# Designing a nanobody against UPF0212 protein FQU85_11945

The target, UPF0212 protein FQU85_11945 from Halobacteria: MDRRVVLEAAVPVYDVDTADEAVRIAIAKTGDSLNPDLNYVDIGPATRECPNCGEPENAAFVAADEGLVALELELTVYNVERDEHAARIARSELGRHLADVPLAVLDVADA

The starting nanobody, numbered sequentially rather than by an antibody scheme: QVQLQESGGGLVQPGGSLRLSCAASGTDFNFYAMGWYRQAPGKERELVASIFVGVATLYAESVEGRFTISRDNVKNTLYLQMNSLKPEDTAMYYCRDYESDSWGQGTQVTVSS

In silico complex, binder last:
Amino acid sequence: MDRRVVLEAAVPVYDVDTADEAVRIAIAKTGDSLNPDLNYVDIGPATRECPNCGEPENAAFVAADEGLVALELELTVYNVERDEHAARIARSELGRHLADVPLAVLDVADA
Amino acid sequence: QVQLQESGGGLVQPGGSLRLSCAASGTDFNFYAMGWYRQAPGKERELVASIFVGVATLYAESVEGRFTISRDNVKNTLYLQMNSLKPEDTAMYYCRDYESDSWGQGTQVTVSS
């Protein structure tokens, strides 16, 4: 059975002035690290709920030219029997390409 | 305005455990986005673990399953529980508060072979 796995990554970025710039750079840096081996991974910004209005906003923080960006990574893991196996495989494959980038599995669902 | 002070480092044998603390002081502090970083001699500083408001905790693959980041908002303290320590974990460990752009002075962790 094929499983869709969603992960969150905490990507540090440098020499950035704004949260929007930090997000763009984090996505590009992550894409560069995953290509070409994992070019099928969907990369996008993670969101959080705005505490004032309740609407989604990007989880990116910038201070003094440095940022920390939360990204969501989504991929399909093929031919696995259990969600735990899919999560472990996805975590390991992404971790090998994203050395020293903190990762966490957020969701596993049928593809 | 936020000052961070790490403690809890030391010399430990492989397989051992340590708990690092990062005490925060100053005005208008919150734990919105914080992280633990480490820097081994001759290497660049790297993010080890991060914690976001809303309970997202994230770990570098090299420490997953061995380290646990947590916080105590009453004591204004960030923690890193480090289990199953390996020689490659030897480094100066720093805590960082992103919102205030504050860093601690660091605490040395040495895992002897």

All structures here were modelled, and all effects on binding were predicted from them rather than measured.

## Design 1

With Phe52→Tyr, Leu58→Ile, Tyr59→Leu and Tyr98→Leu, the nanobody scored far below the starting design, which remained the template (the best design so far). In CDR2, Phe52 had rested on the target's Phe61, Leu68 and Ala70, and Leu58 on its Glu8, Ala10 and Pro102–Ala104. The variant had no reliable binding mode, so these modest changes of shape and polarity could not be told apart.

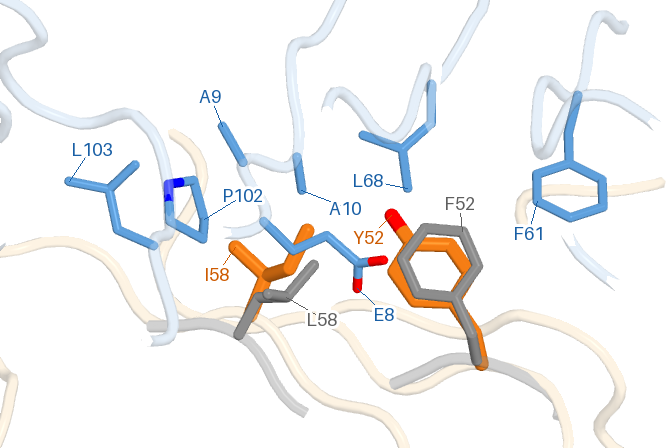
Leu58→Ile and Phe52→Tyr, overlaid on the template's pose near the target's Ala10, Phe61 and Pro102, with old side chains gray, new ones orange and target residues blue. Dashes in these pictures mark polar contacts in a single prediction; a bond that most other predictions lack is treated as absent in the text.

## Design 2

Ala33→Trp, Leu58→Ile, Tyr98→Trp and Asp101→Ile made binding much less likely, by the model. Ala33 in CDR1 had touched the target's Phe61, while in CDR3 Tyr98 had covered the target's Gly67 and Leu68, and Asp101 its Ala63 and Ala64. No dependable pose emerged. Two tryptophans may have overfilled these sites.

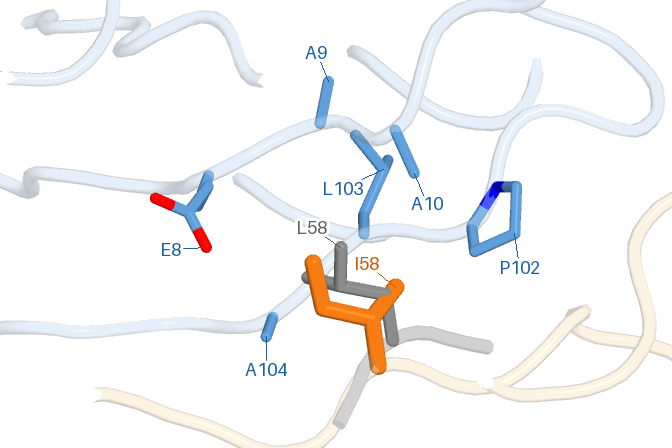
Leu58→Ile beside the target's Glu8–Ala10 and Pro102–Ala104.

## Design 3

The modelled interface deteriorated sharply with Leu58→Ile and Arg96→Ser. Arg96 in CDR3 had formed a salt bridge with the target's Glu66, which a short, neutral serine cannot make. Isoleucine branches closer to the backbone than leucine and may have fitted the target's strands poorly. Either could account for the uncertain placement of the nanobody.

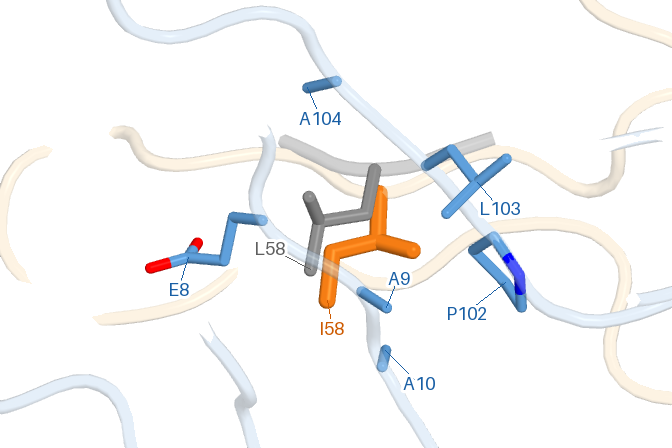
Leu58→Ile, superposed on the template's pose by the target's Ala10, Pro102 and Leu103.

## Design 4

Tyr59→Trp with Tyr98→Trp was predicted to be very harmful. Tyr59 in CDR2 had made backbone hydrogen bonds with the target's helical Arg91 and strand residue Leu103. Tryptophan retains the same backbone atoms, so those bonds alone did not explain why the pose became unreliable. Extra bulk at either position was a possible cause.

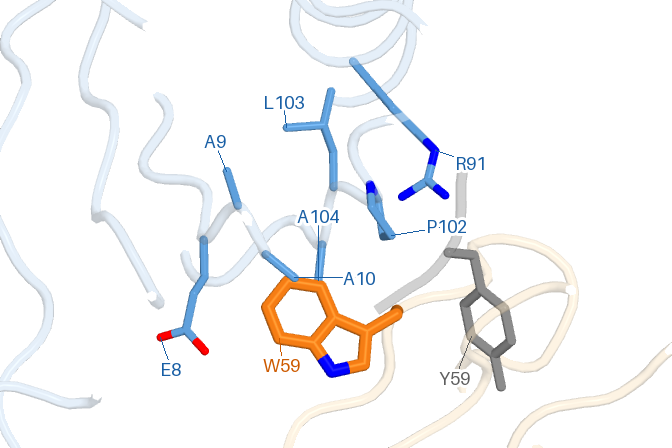
Tyr59→Trp near the target's Arg91, Pro102 and Leu103.

## Design 5

The pair Ala33→Thr and Ser50→Gln was greatly inferior by the score. Ser50 in CDR2 had only grazed the target's Ala10 and Leu68, and Ala33 had met its Phe61. The model could not settle on a complex. Light contact need not mean spare room, and larger polar groups may have suited this nonpolar surface badly.

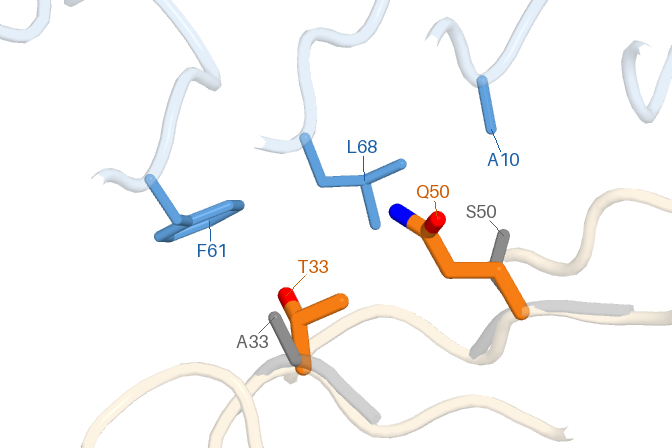
Ser50→Gln and Ala33→Thr, laid onto the template's pose with the target's Ala10, Phe61 and Leu68.

## Design 6

A variant carrying Leu58→Lys and Tyr98→Phe scored far below the template. Phenylalanine retained the ring that had lain on the target's Gly67 and Leu68, whereas lysine brought charge to a mostly nonpolar patch around the target's Ala10 and Pro102. The cost of shielding that charge from water seemed the likelier problem, though no trustworthy pose was available to confirm it.

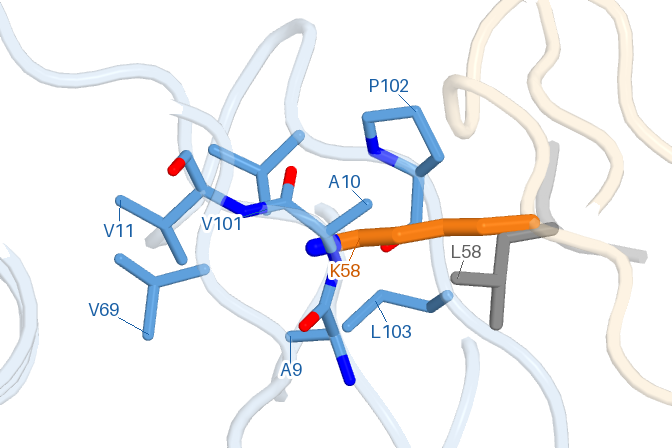
Leu58→Lys, overlaid on the template's pose near the target's Ala9–Val11 and Val101–Leu103.

## Design 7

Ala33→Arg and Leu58→Asp left the nanobody far less likely to bind, by the model, and without a clear docking position. Both turned nonpolar contacts into charged groups, one beside the target's Phe61 and the other near its Glu8. Aspartate might have been repelled by that glutamate, besides offering less packing surface than leucine.

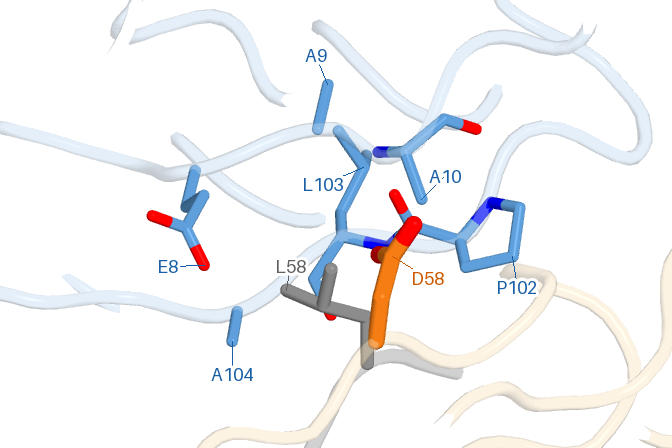
Leu58→Asp, placed on the template's pose beside the target's Glu8, Ala10 and Pro102.

## Design 8

Combining Tyr32→Asp with Ser50→Lys caused the modelled interface to deteriorate severely. Tyr32 in CDR1 had leaned on the target's Phe61, and aspartate had no ring to offer in its place. Lysine put a long, charged chain where serine had brushed the target's Ala10 and Leu68. With the pose unresolved, neither could be singled out.

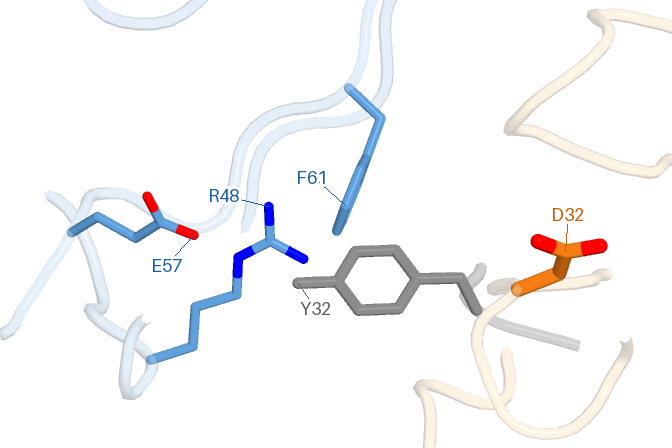
Tyr32→Asp, superposed on the template's pose with the target's Arg48, Glu57 and Phe61.

## Design 9

Phe52→Met together with Ser100→Thr scored above the template. Met52 kept the contacts with the target's Phe61 and Leu68, and traded its Ala70 for the loop residue Ala59. In CDR3, Thr100 lightly touched the target's Ala63, where serine had made no lasting contact. Flexible, nonpolar methionine may have followed the surface better than a rigid ring, but its effect was not isolated. This design became the template.

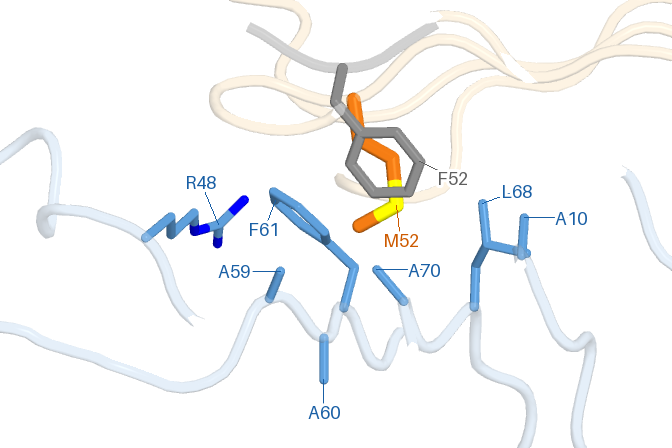
Phe52→Met among the target's Ala59, Phe61, Leu68 and Ala70.

## Design 10

The set Tyr32→Phe, Met52→Leu, Arg96→Ile and Tyr98→Phe was predicted to be strongly harmful, and its placement was uncertain. Tyr32 had been touching the target's Pro51 and Phe61, and Met52 its Ala59, Phe61 and Leu68. Three replacements were chemically mild, but isoleucine again removed the charge that paired with the target's Glu66, making it a plausible contributor.

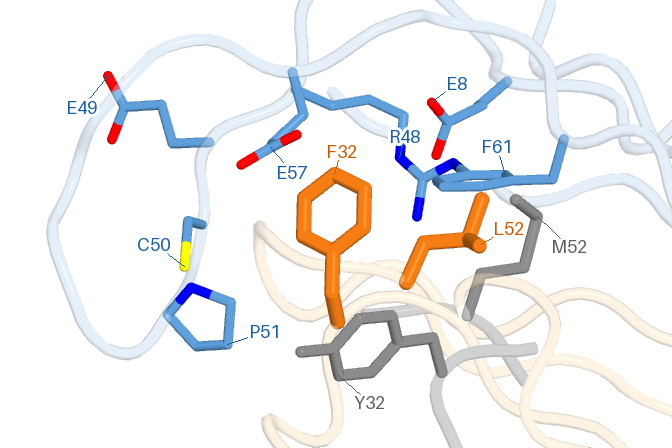
Met52→Leu and Tyr32→Phe near the target's Arg48, Pro51 and Phe61.

## Design 11

With Tyr59→Leu and Arg96→Tyr, the nanobody was much inferior by the score. No convincing complex was found. Tyrosine could not replace the salt bridge to the target's Glu66, and leucine might have shifted the backbone that bonded to the target's Arg91 and Leu103. Two polar anchors may thus have been disturbed at once.

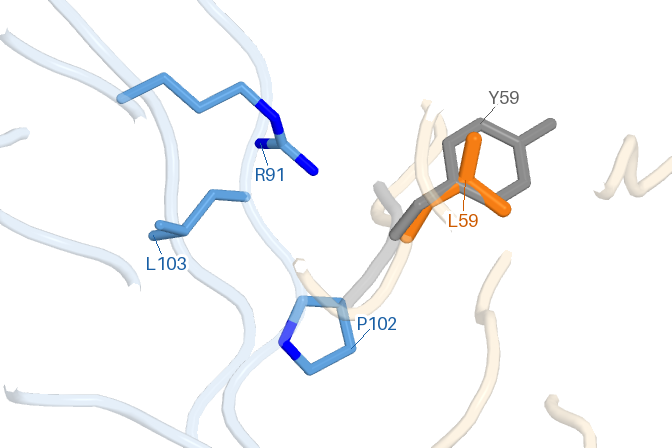
Tyr59→Leu, laid onto the template's pose by the target's Arg91, Pro102 and Leu103.

## Design 12

The modelled interface improved with Val53→Leu, Ala56→Thr, Tyr98→Phe and Asp101→Val. In CDR2, Val53 had just reached the target's Arg48, whereas the longer Leu53 lay against its Arg48, Ala59 and Phe61. Thr56 lost alanine's backbone hydrogen bond to the target's Glu8 and only skimmed that residue, Ala104 and Leu106. Phe98 kept tyrosine's contacts. Asp101 had sat on the target's Ala63, close to the similarly charged Glu66, while neutral Val101 rested on the target's Ala64.

Elsewhere, the binder's Ser50, Met52 and Glu99 gained contacts with the target's Pro102, Ala10 and Phe61, respectively. Binder Tyr32 left the target's Phe61, and binder Val55 left its Glu8 and Ala70. Relief of repulsion and fuller packing may have outweighed the losses. All four replacements entered the template, and Phe98's presence suggested that it had not by itself spoiled designs 6 and 10.

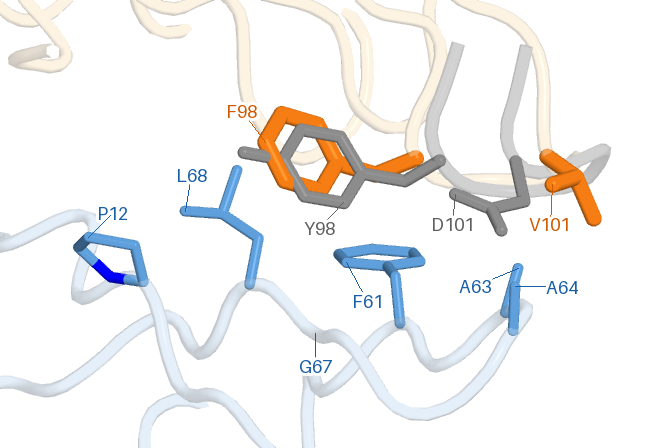
Tyr98→Phe and Asp101→Val beside the target's Ala63, Ala64, Gly67 and Leu68.

## Design 13

Tyr32→Phe, Ser50→Gly, Phe98→Leu and Val101→Ile together scored far below the new template. Tyr32 had by then only brushed the target's Arg48. Glycine removed the side chain that met the target's Pro102, leucine removed the flat ring over its Gly67 and Leu68, and isoleucine added bulk by its Ala64. Lost shape complementarity was a possible reason, but the pose was too uncertain to tell.

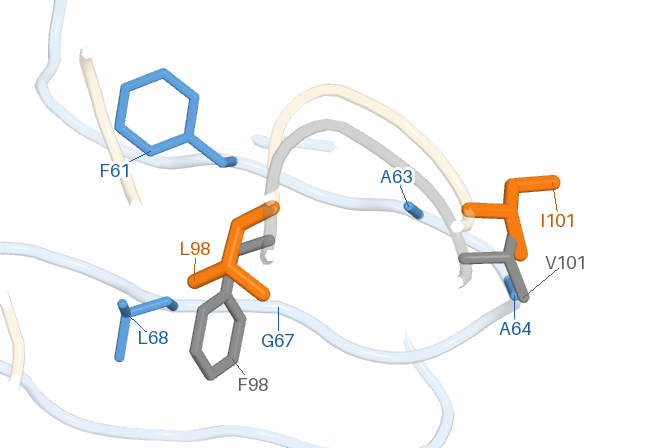
Phe98→Leu and Val101→Ile near the target's Ala64, Gly67 and Leu68.

## Design 14

Phe31→Gly with Thr100→Ser made the nanobody more likely to bind, by the model. Neither residue at CDR1 position 31 held a steady contact, and the restored Ser100 grazed the target's Ala63 just as threonine had. Binder Leu53 lost the target's Ala59, and binder Phe98 its Gly67, so the contacts did not explain the gain. Both replacements were carried into the template.

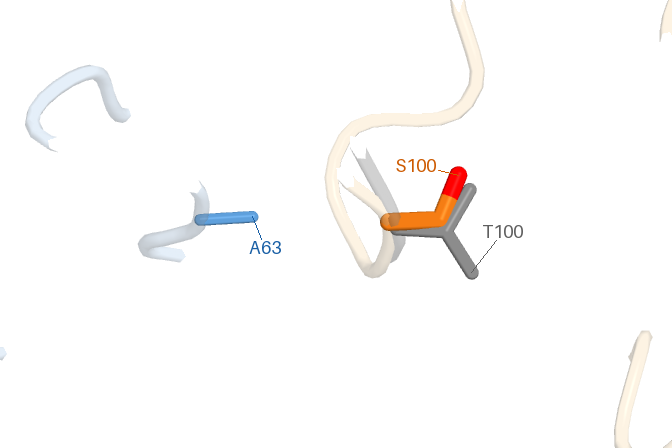
Thr100→Ser next to the target's Ala63.

## Design 15

Ser50→His and Leu58→Tyr were predicted to be highly harmful as a pair. Ser50 had lightly touched the target's Ala10, Leu68 and Pro102, while Leu58 had fitted against its Glu8, Ala9 and Pro102–Ala104. The variant could not be positioned reliably, perhaps because two rings crowded the same region.

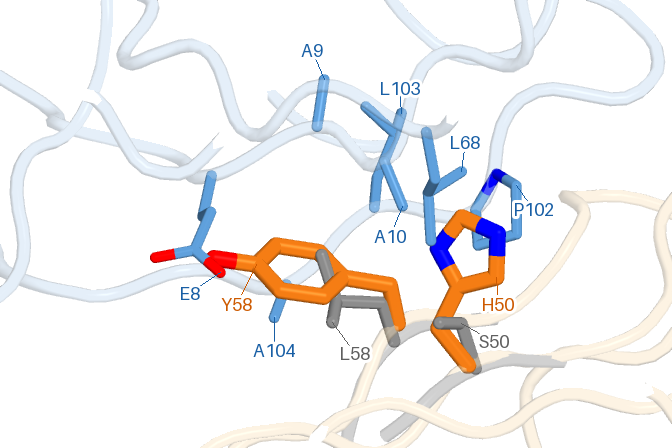
Leu58→Tyr and Ser50→His, overlaid on the template's pose with the target's Ala10, Leu68 and Pro102.

## Design 16

After Tyr32→Arg, Thr56→Pro, Leu58→Phe and Tyr59→Ala, the modelled interface deteriorated greatly and no credible pose remained. Arginine brought like charge toward the target's Arg48, and proline constrained CDR2 near its Glu8. Phenylalanine enlarged residue 58, while alanine stripped the ring from residue 59. Any of the CDR2 changes could have disturbed the backbone pairing with the target's Leu103.

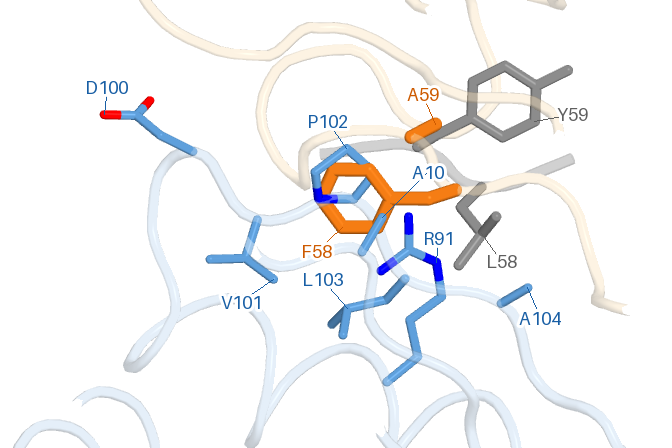
Leu58→Phe and Tyr59→Ala, superposed on the template's pose near the target's Arg91, Pro102 and Leu103.

## What the target wants from a binder

Design 14 was the best overall and scored far above the start, with a confidently predicted interface. It differed by Phe31→Gly, Phe52→Met, Val53→Leu, Ala56→Thr, Tyr98→Phe and Asp101→Val.

Its sequence: QVQLQESGGGLVQPGGSLRLSCAASGTDFNGYAMGWYRQAPGKERELVASIMLGVTTLYAESVEGRFTISRDNVKNTLYLQMNSLKPEDTAMYYCRDFESVSWGQGTQVTVSS

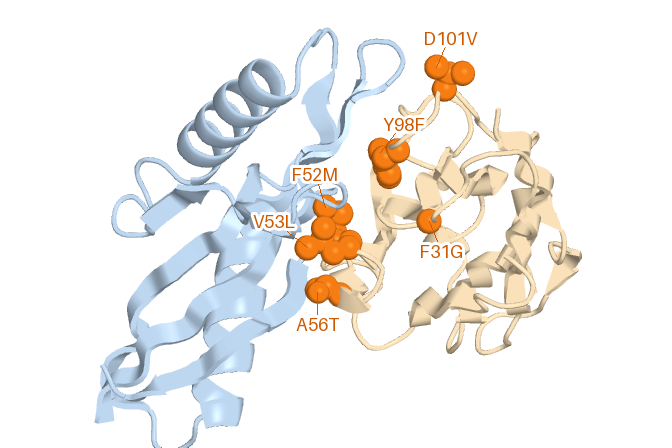
The final complex, with the target pale blue, the binder pale orange and side chains that differ from the start as orange spheres.

The predictions favored nonpolar side chains fitted to the target's strands. Binder Met52 covered the target's Ala10, Phe61, Leu68 and Ala70, flanked by Ala33 on Phe61, Leu53 on Arg48 and Phe98 on Leu68. Binder Leu58 lay against the target's Glu8, Ala9 and Pro102–Ala104, and framework Leu47 against its Pro12 and Pro102.

Polar anchors completed the modelled interface. Binder Tyr59 made backbone hydrogen bonds with the target's Arg91 and Leu103, Arg96 paired with the target's Glu66, and framework Glu61 paired with its Arg91. Near the target's Glu66, the best designs had neutral Val101 in place of an acid.

Because replacements always came in groups, these preferences remain inferences. The predictions favored keeping the binder's Leu58, Tyr59 and Arg96, since every design that changed one fared far worse, as did every design that changed Tyr32. They also argued against enlarging Ala33, making Ser50 either bulkier or smaller, and putting leucine or tryptophan at position 98.